# Designing a minibinder against Gll1458

The target was Gll1458, a protein from Gloeobacterales, represented by a sequence that may be just one of its domains. Its binding site consisted of strands and loops beside a helix, mixing small hydrophobic side chains with charged, mostly basic ones.

Target sequence: MQNWTCRPALRRPGECCVSDASAYAESEIVLPIRPNDYDYAAYLNNAVYVEFLEAGRMDWAERNRLDLFQSTFAPAVVRLELDYLRAFIRGRDPAMATVRTRLTELKLARLIFDQTLANAKGELCARAVVHVVMLNLEINKAVAASEALQRIRLPV

Starting binder, a helical design of 65 residues: MSEAELEAREQIDAIAQLGERWAREPISLEEFIRNMLAAVAETTLSPETRAELLKKYTELYERSQ

Predicted starting complex, target first:
Amino acid sequence: MQNWTCRPALRRPGECCVSDASAYAESEIVLPIRPNDYDYAAYLNNAVYVEFLEAGRMDWAERNRLDLFQSTFAPAVVRLELDYLRAFIRGRDPAMATVRTRLTELKLARLIFDQTLANAKGELCARAVVHVVMLNLEINKAVAASEALQRIRLPV
Amino acid sequence: MSEAELEAREQIDAIAQLGERWAREPISLEEFIRNMLAAVAETTLSPETRAELLKKYTELYERSQ
Repeated sequence: MQNWTCRPALRRPGECCVSDASAYAESEIVLPIRPNDYDYAAYLNNAVYVEFLEAGRMDWAERNRLDLFQSTFAPAVVRLELDYLRAFIRGRDPAMATVRTRLTELKLARLIFDQTLANAKGELCARAVVHVVMLNLEINKAVAASEALQRIRLPV
Repeated sequence: MSEAELEAREQIDAIAQLGERWAREPISLEEFIRNMLAAVAETTLSPETRAELLKKYTELYERSQ
């Protein structure tokens, strides 16, 4: 199937844009916090937040029927903006985090995600903006984001 | 490398991938040019760099057809 470009200048009249960010569903996954994920002060280690964000994006891809383990293209994070808003504390908070993930922008070469982490009470604990490029692994170069997503889409 | 320079490199790579692909498709020159213009319009590249990319991939199109 030919890859469609959803950019206004590349879209034919009357055709639906299949690569617009709005075509992808927001996702949610609940992750356990393991004993070793807490630091010596019983706070969730700051690096684990980033690991949870990654797991959230992997869940997002699965929910949107995108095969990130197909061998030709791989996502690479090129920018991470992360606000630490509320701690997860062992003993105070249940040992779980909810990760929400939404694709907010599909640029020429970048996917832009908004992600949040929430505790069991639904309180916002972290907020992130994540910039991802899709790399062609054979040449280690970025490819057009909409084309990469179209090529890794699982058949219905 | 600055953030702006990194993104510019990503854009050039993406334009190259698209230009190489479209040059080998059975599309008219008019459609090829329209596709290339739309892609470069989404970049932060200078007008000079955009023109160089258009020229480069149009020449590739002409050799590939």

Nothing here was measured experimentally: all structures and binding effects were computational predictions.

The binder initially made most of its contacts through its first helix, with the second touching target Arg7 and Leu10. Each round mutated the working design, meaning the best so far, and was compared with it. Mutated residues always belong to the binder, and target residues are identified as such.

## Round 1

Ala14 to Val with Ile15 to Leu was predicted to be harmless, leaving the working design unchanged. In the first helix, Ala14 had touched target Leu108 and Ala144, and the larger valine also reached target Ala109 and Val143. Leu15 retained the contact with target Leu108. Losses nearby, including Leu18's contact with target Ala144, may have offset the extra packing.

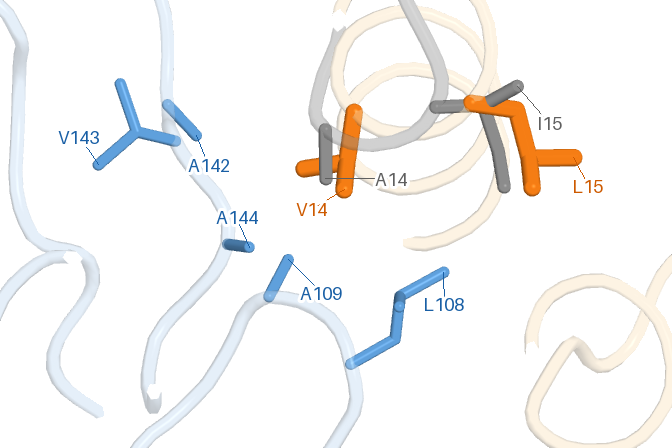
Ala14 to Val and Ile15 to Leu near target Leu108 and Ala144, with old side chains gray, new ones orange and target residues blue. Each close-up shows one of several predicted models, with close polar atoms joined by dashes; the text follows the consensus of the predictions, so the two can differ.

## Round 2

Pairing Glu7 to Ile with Ala14 to Val was predicted to be harmful. The binder shifted, and isoleucine, though still against target Arg110, could not replace glutamate's salt bridge to target Lys107. Valine packed as in round 1, making the lost charge the likelier cause.

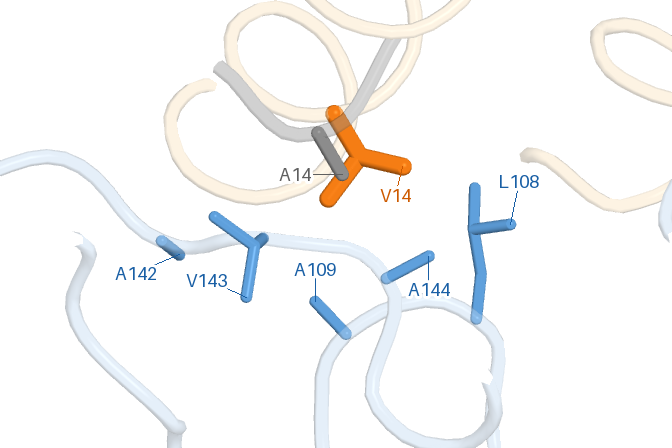
Ala14 to Val beside target Leu108, Ala109 and Val143.

## Round 3

Asp13 to Asn, Leu18 to Ile and Ala38 to Tyr were predicted to be very harmful together. Asn13 kept target Lys141 but lost Ala142, while Ile18 still touched target Ala144. On the second helix, position 38 exchanged target Leu10 for Pro13. The bulky tyrosine may have forced the accompanying shift in pose.

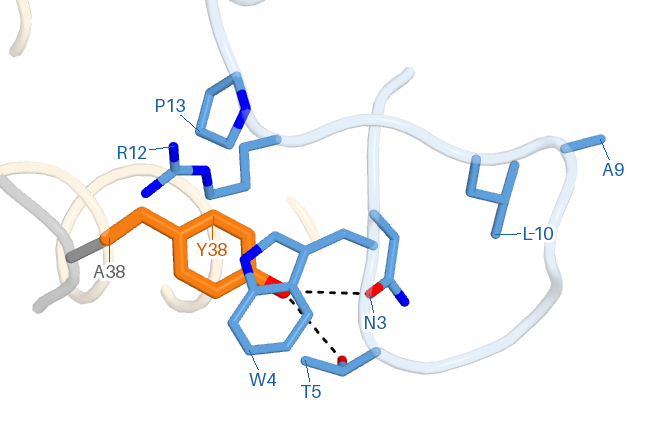
Ala38 to Tyr near target Leu10 and Pro13.

## Round 4

For Gln17 to Met, Leu18 to Lys and Arg34 to Gln, the predicted effect was severely harmful. No reliable binding arrangement emerged. Gln17 had hydrogen-bonded to the backbone of target Ala144, which methionine's side chain could not mimic, and lysine brought charge where Leu18 had met that same nonpolar residue. Arg34 had only grazed the target.

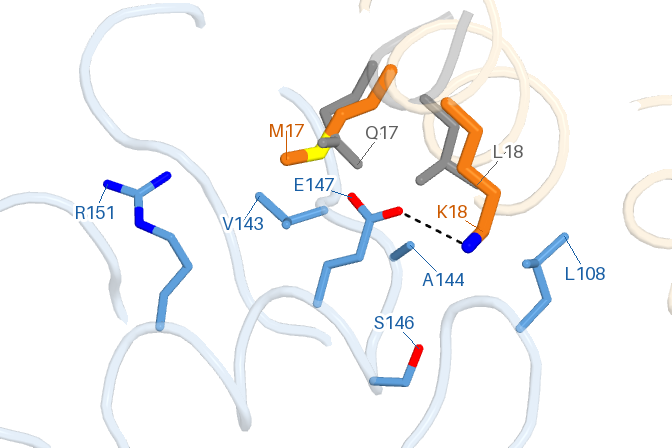
Gln17 to Met and Leu18 to Lys near target Val143 and Ala144.

## Round 5

The combination of Ala14 to Val, Glu25 to Ser and Ala39 to Tyr was predicted to be harmless but was not kept. Valine again broadened its contacts, and Tyr39 lay against target Arg7, Leu10 and Leu108, whereas alanine had merely brushed the last. However, the binder shifted and Ile15 lost target Leu108. Loop position 25 stayed off the interface.

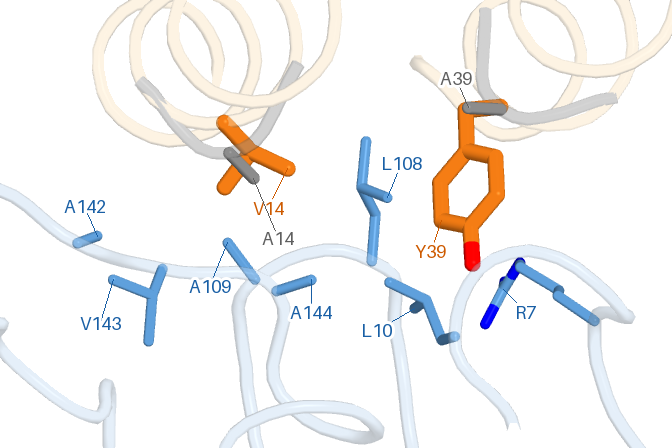
Ala14 to Val and Ala39 to Tyr with target Arg7, Leu10 and Leu108.

## Round 6

Gln11 to Tyr, Ala38 to Trp and Ala39 to Trp were jointly predicted to be very harmful. The binder could not be placed with confidence. Gln11 had rested on target Leu108 and Ala38 on target Leu10, so the large rings plausibly crowded the interface.

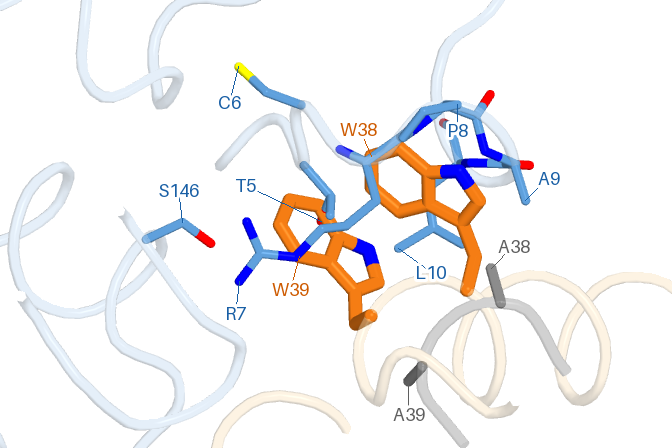
Ala38 to Trp and Ala39 to Trp, overlaid on the earlier pose near target Arg7 and Leu10.

## Round 7

Glu3 to Asp, Gln11 to Asp and Glu42 to Lys were predicted to be helpful and entered the working design. Asp3 preserved a salt bridge to target Arg110, and Asp11 stayed against target Leu108. Position 42, on the second helix, gave up its salt bridge with target Arg7 and also settled on target Leu108, against which lysine's long hydrocarbon stem can pack. In the shifted pose, Gln17 bonded to the backbone of target Ala142. No single mutation could be credited.

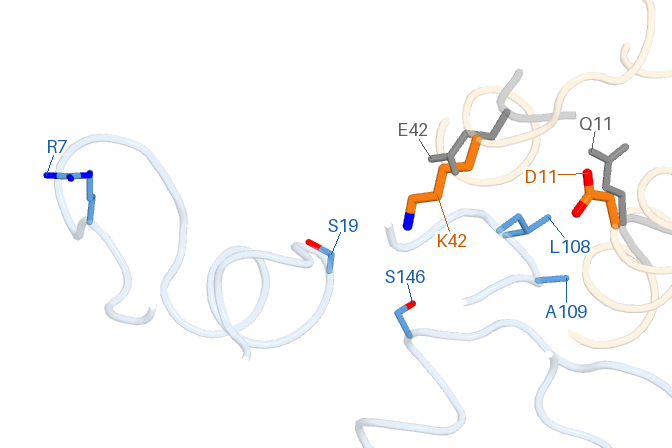
Glu42 to Lys and Gln11 to Asp with target Arg7 and Leu108.

## Round 8

Glu7 to Arg, Asp11 to Trp and Gln17 to Leu were predicted to be strongly harmful. No dependable pose was found. Arginine replaced the acidic partner of target Lys107, tryptophan added bulk by target Leu108, and leucine could not make Gln17's hydrogen bond. Any of these might have contributed.

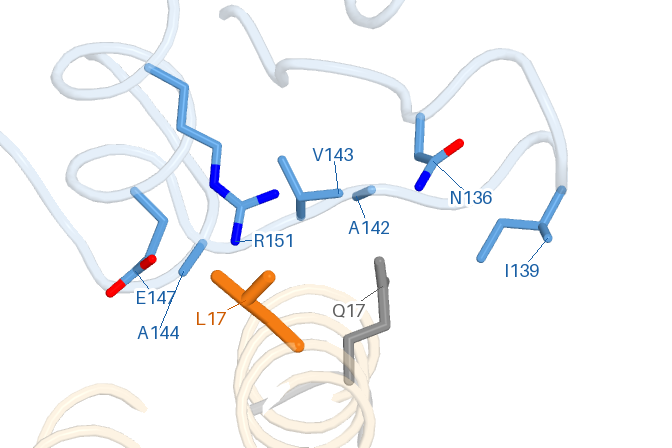
Gln17 to Leu, overlaid on the earlier pose near target Ile139 and Ala142.

## Round 9

Combining Asp3 to Lys with Glu10 to Trp was predicted to be very harmful. Both original residues had formed salt bridges with target Arg110. Lys3 now faced the like charge of target Arg79, and Trp10's packing on target Val78, Arg110, Val133 and Ala142 apparently could not compensate.

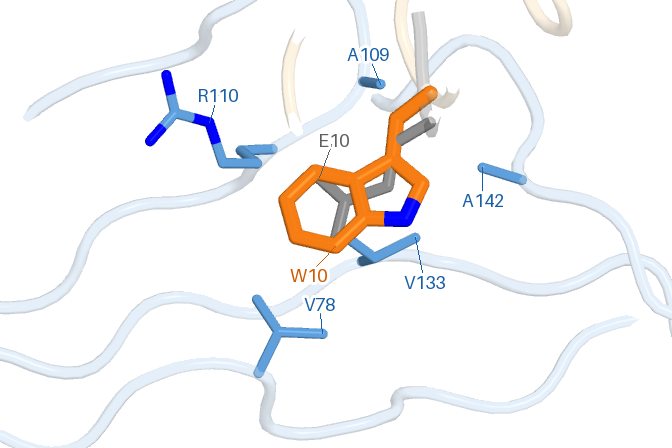
Glu10 to Trp among target Val78, Arg110, Val133 and Ala142.

## Round 10

Leu6 to Arg, Ala14 to Val and Gly19 to Ala were predicted to be helpful, and all were carried forward. Val14 added target Ala109 and Ala142 to its contacts. Ala19 stayed clear of the target but may have stabilized the first helix, as alanine often does relative to glycine. Arg6 replaced a marginal contact with a positive charge near target Arg79 and Arg110, which did not readily explain the gain.

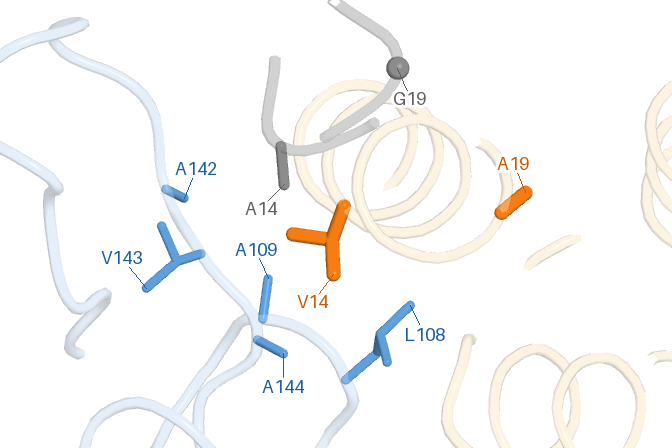
Ala14 to Val and Gly19 to Ala, with target Leu108, Ala109 and Ala142.

## Round 11

The prediction for Val14 to Met with Gln65 to Tyr was harmful. Methionine lost target Ala109, the pose moved, and Gln17's hydrogen bond disappeared. Since terminal position 65 made no lasting contact, the longer side chain at 14 probably fitted poorly.

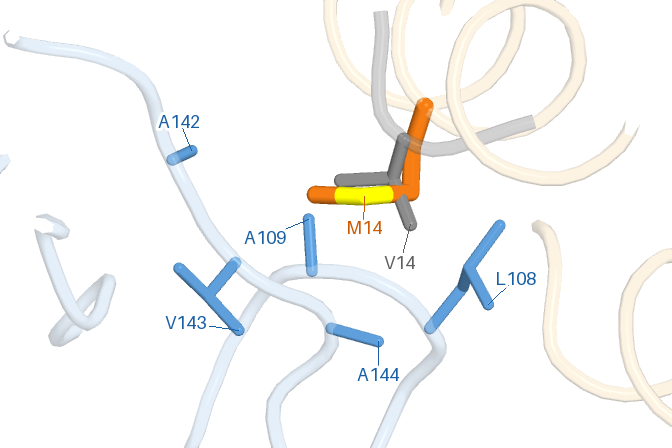
Val14 to Met near target Leu108, Ala109 and Ala144.

## Round 12

Arg9 to Gln, Arg34 to Glu and Glu52 to Ala, one in each helix, were predicted to be harmless and were not adopted. None engaged the target before or after, consistent with the unchanged outcome.

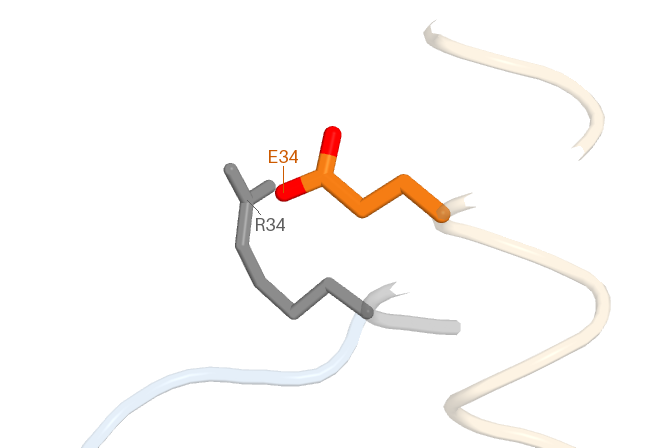
Arg34 to Glu, with no target residue close enough to draw.

## Round 13

Arg9 to Gln with Ser64 to Leu was predicted to be harmless, so the working design stood. Both lay outside the interface. Elsewhere, Glu10 gained target Ala142 and Leu18 lost target Ala144, with little net effect.

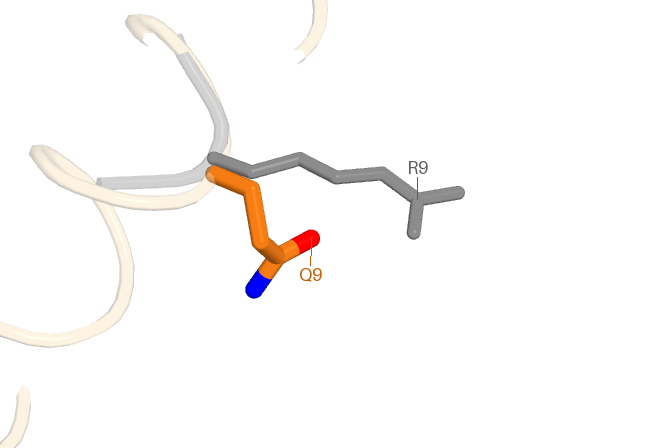
Arg9 to Gln, with no target residue near enough to show.

## Round 14

Together, Glu7 to Asp, Leu18 to His and Glu31 to Ile were predicted to be severely harmful. The binder shifted, Asp7 lost target Lys107 and Arg110, and His18 left target Ala144. Position 31 touched nothing on the target either way. The shorter acid or the more polar histidine may have loosened the first helix's hold.

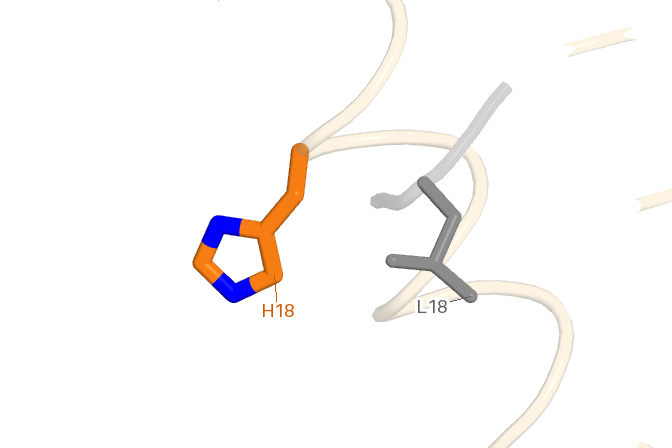
Leu18 to His, with the old binder overlaid on the new pose and no target residue close enough to draw.

## Round 15

Val40 to Leu and Ser46 to Asp were predicted to be harmless and were left behind. Neither position, in the second helix and the following loop, contacted the target. Binder Lys42 lost a backbone hydrogen bond to target Leu108 without evident cost.

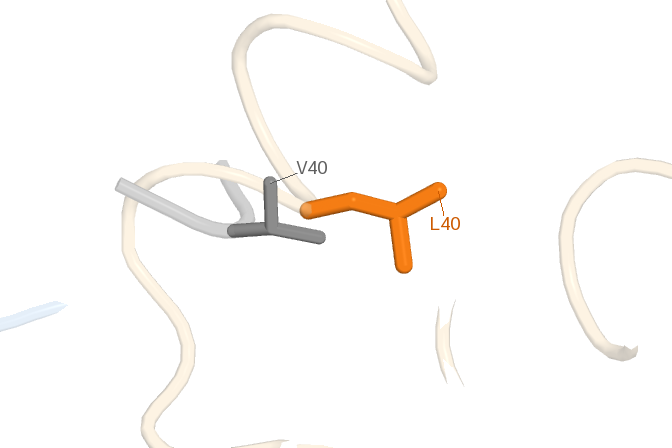
Val40 to Leu, with no target residue within drawing range.

## Round 16

Glu7 to Ile, Glu10 to Lys and Lys42 to Gln were predicted to be very harmful. The pose became uncertain. Salt bridges to target Lys107 and Arg110 were no longer possible at 7 and 10, and Lys10 probably added repulsion. The effect of replacing Lys42, beside target Leu108, could not be separated.

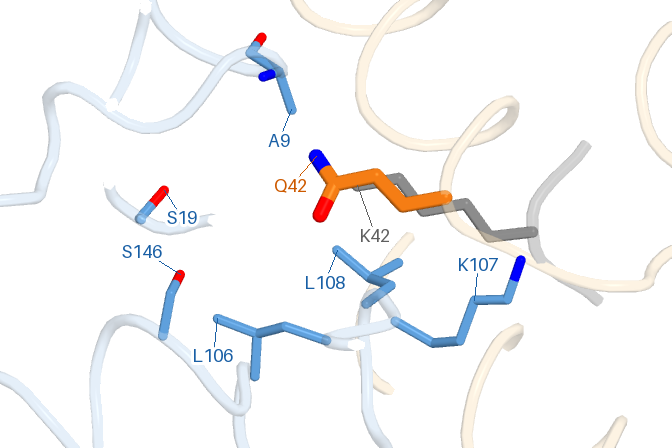
Lys42 to Gln near target Lys107 and Leu108.

## Round 17

With Asp3 to Val, Leu18 to Arg and Glu31 to Asp, the prediction was strongly harmful. No trustworthy pose remained. Valine could not pair with target Arg110 as aspartate had, and arginine put charge where leucine had met target Ala144. Position 31 had been outside the interface.

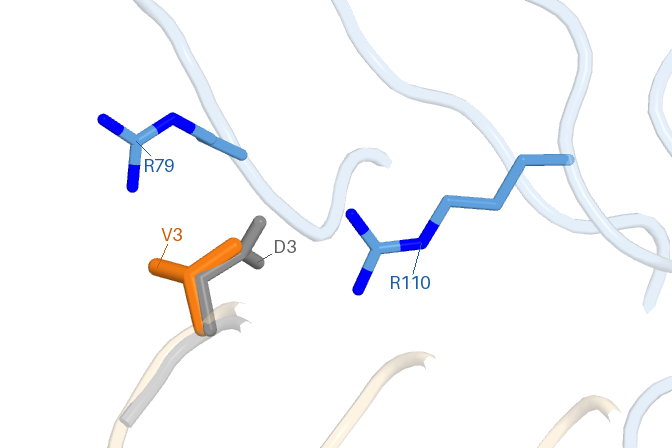
Asp3 to Val, overlaid on the earlier pose beside target Arg79 and Arg110.

## Round 18

Ile33 to Gln with Thr43 to Ser was predicted to be helpful and became the working design. Position 33 made no steady contact, and the smaller loop residue Ser43 only skimmed target Leu108, where threonine had packed. As the binder shifted, Glu10 gained target Ala142 and Leu18 lost target Ala144. Similar changes had brought no benefit in round 13, so the contacts left this gain unexplained.

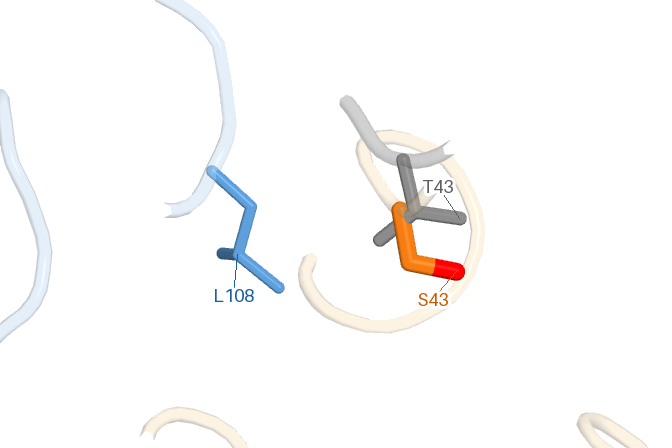
Thr43 to Ser beside target Leu108.

## Round 19

Glu7 to Asp plus Gln17 to Glu was predicted to be harmful. Although the pose shifted, Asp7 formed salt bridges with target Lys107 and Arg110. Glu17 seemed the likelier problem: it lacked the amide that had donated a hydrogen bond to target Ala142, and it sat near the like charge of target Glu147.

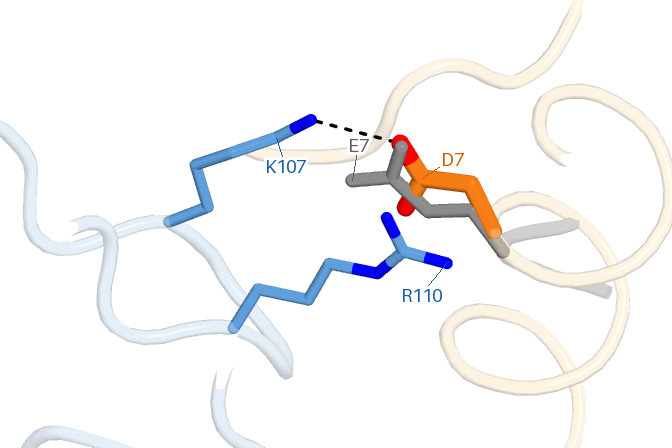
Glu7 to Asp with target Lys107 and Arg110.

## What the target wants

The best design combined the mutations of rounds 7, 10 and 18. It was predicted to bind far better than the start, with a confidently modelled interface.

Final sequence: MSDAEREAREDIDVIAQLAERWAREPISLEEFQRNMLAAVAKSTLSPETRAELLKKYTELYERSQ

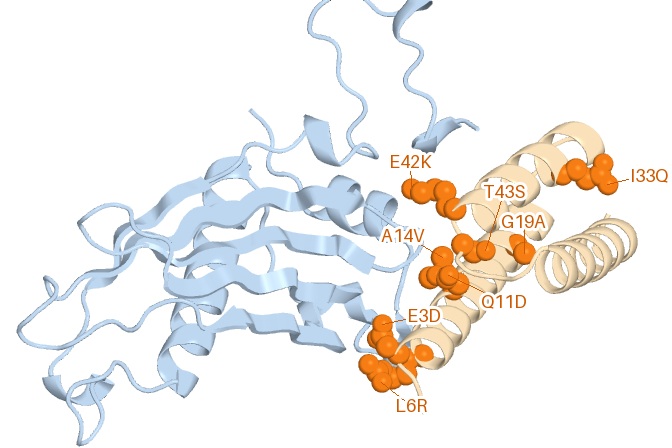
The final complex, with the target pale blue, the binder pale orange and side chains differing from the start as orange spheres.

The predictions favored a first helix with acids at positions 3, 7 and 10, facing target Arg79, Lys107 and Arg110. They favored a compact hydrophobic residue at 14, alanine or valine, against target Leu108 and Ala144, with Asp11, Ile15 and Lys42 also covering target Leu108. Further along, the best design used Gln17 to donate a hydrogen bond to the target backbone and Arg21 to pair with target Glu147.

The predictions argued against removing or reversing those acidic charges, lengthening position 14, replacing Gln17 or Leu18, and placing large aromatics at 11 or 38. Because mutations always came in groups, each of these preferences remained an inference.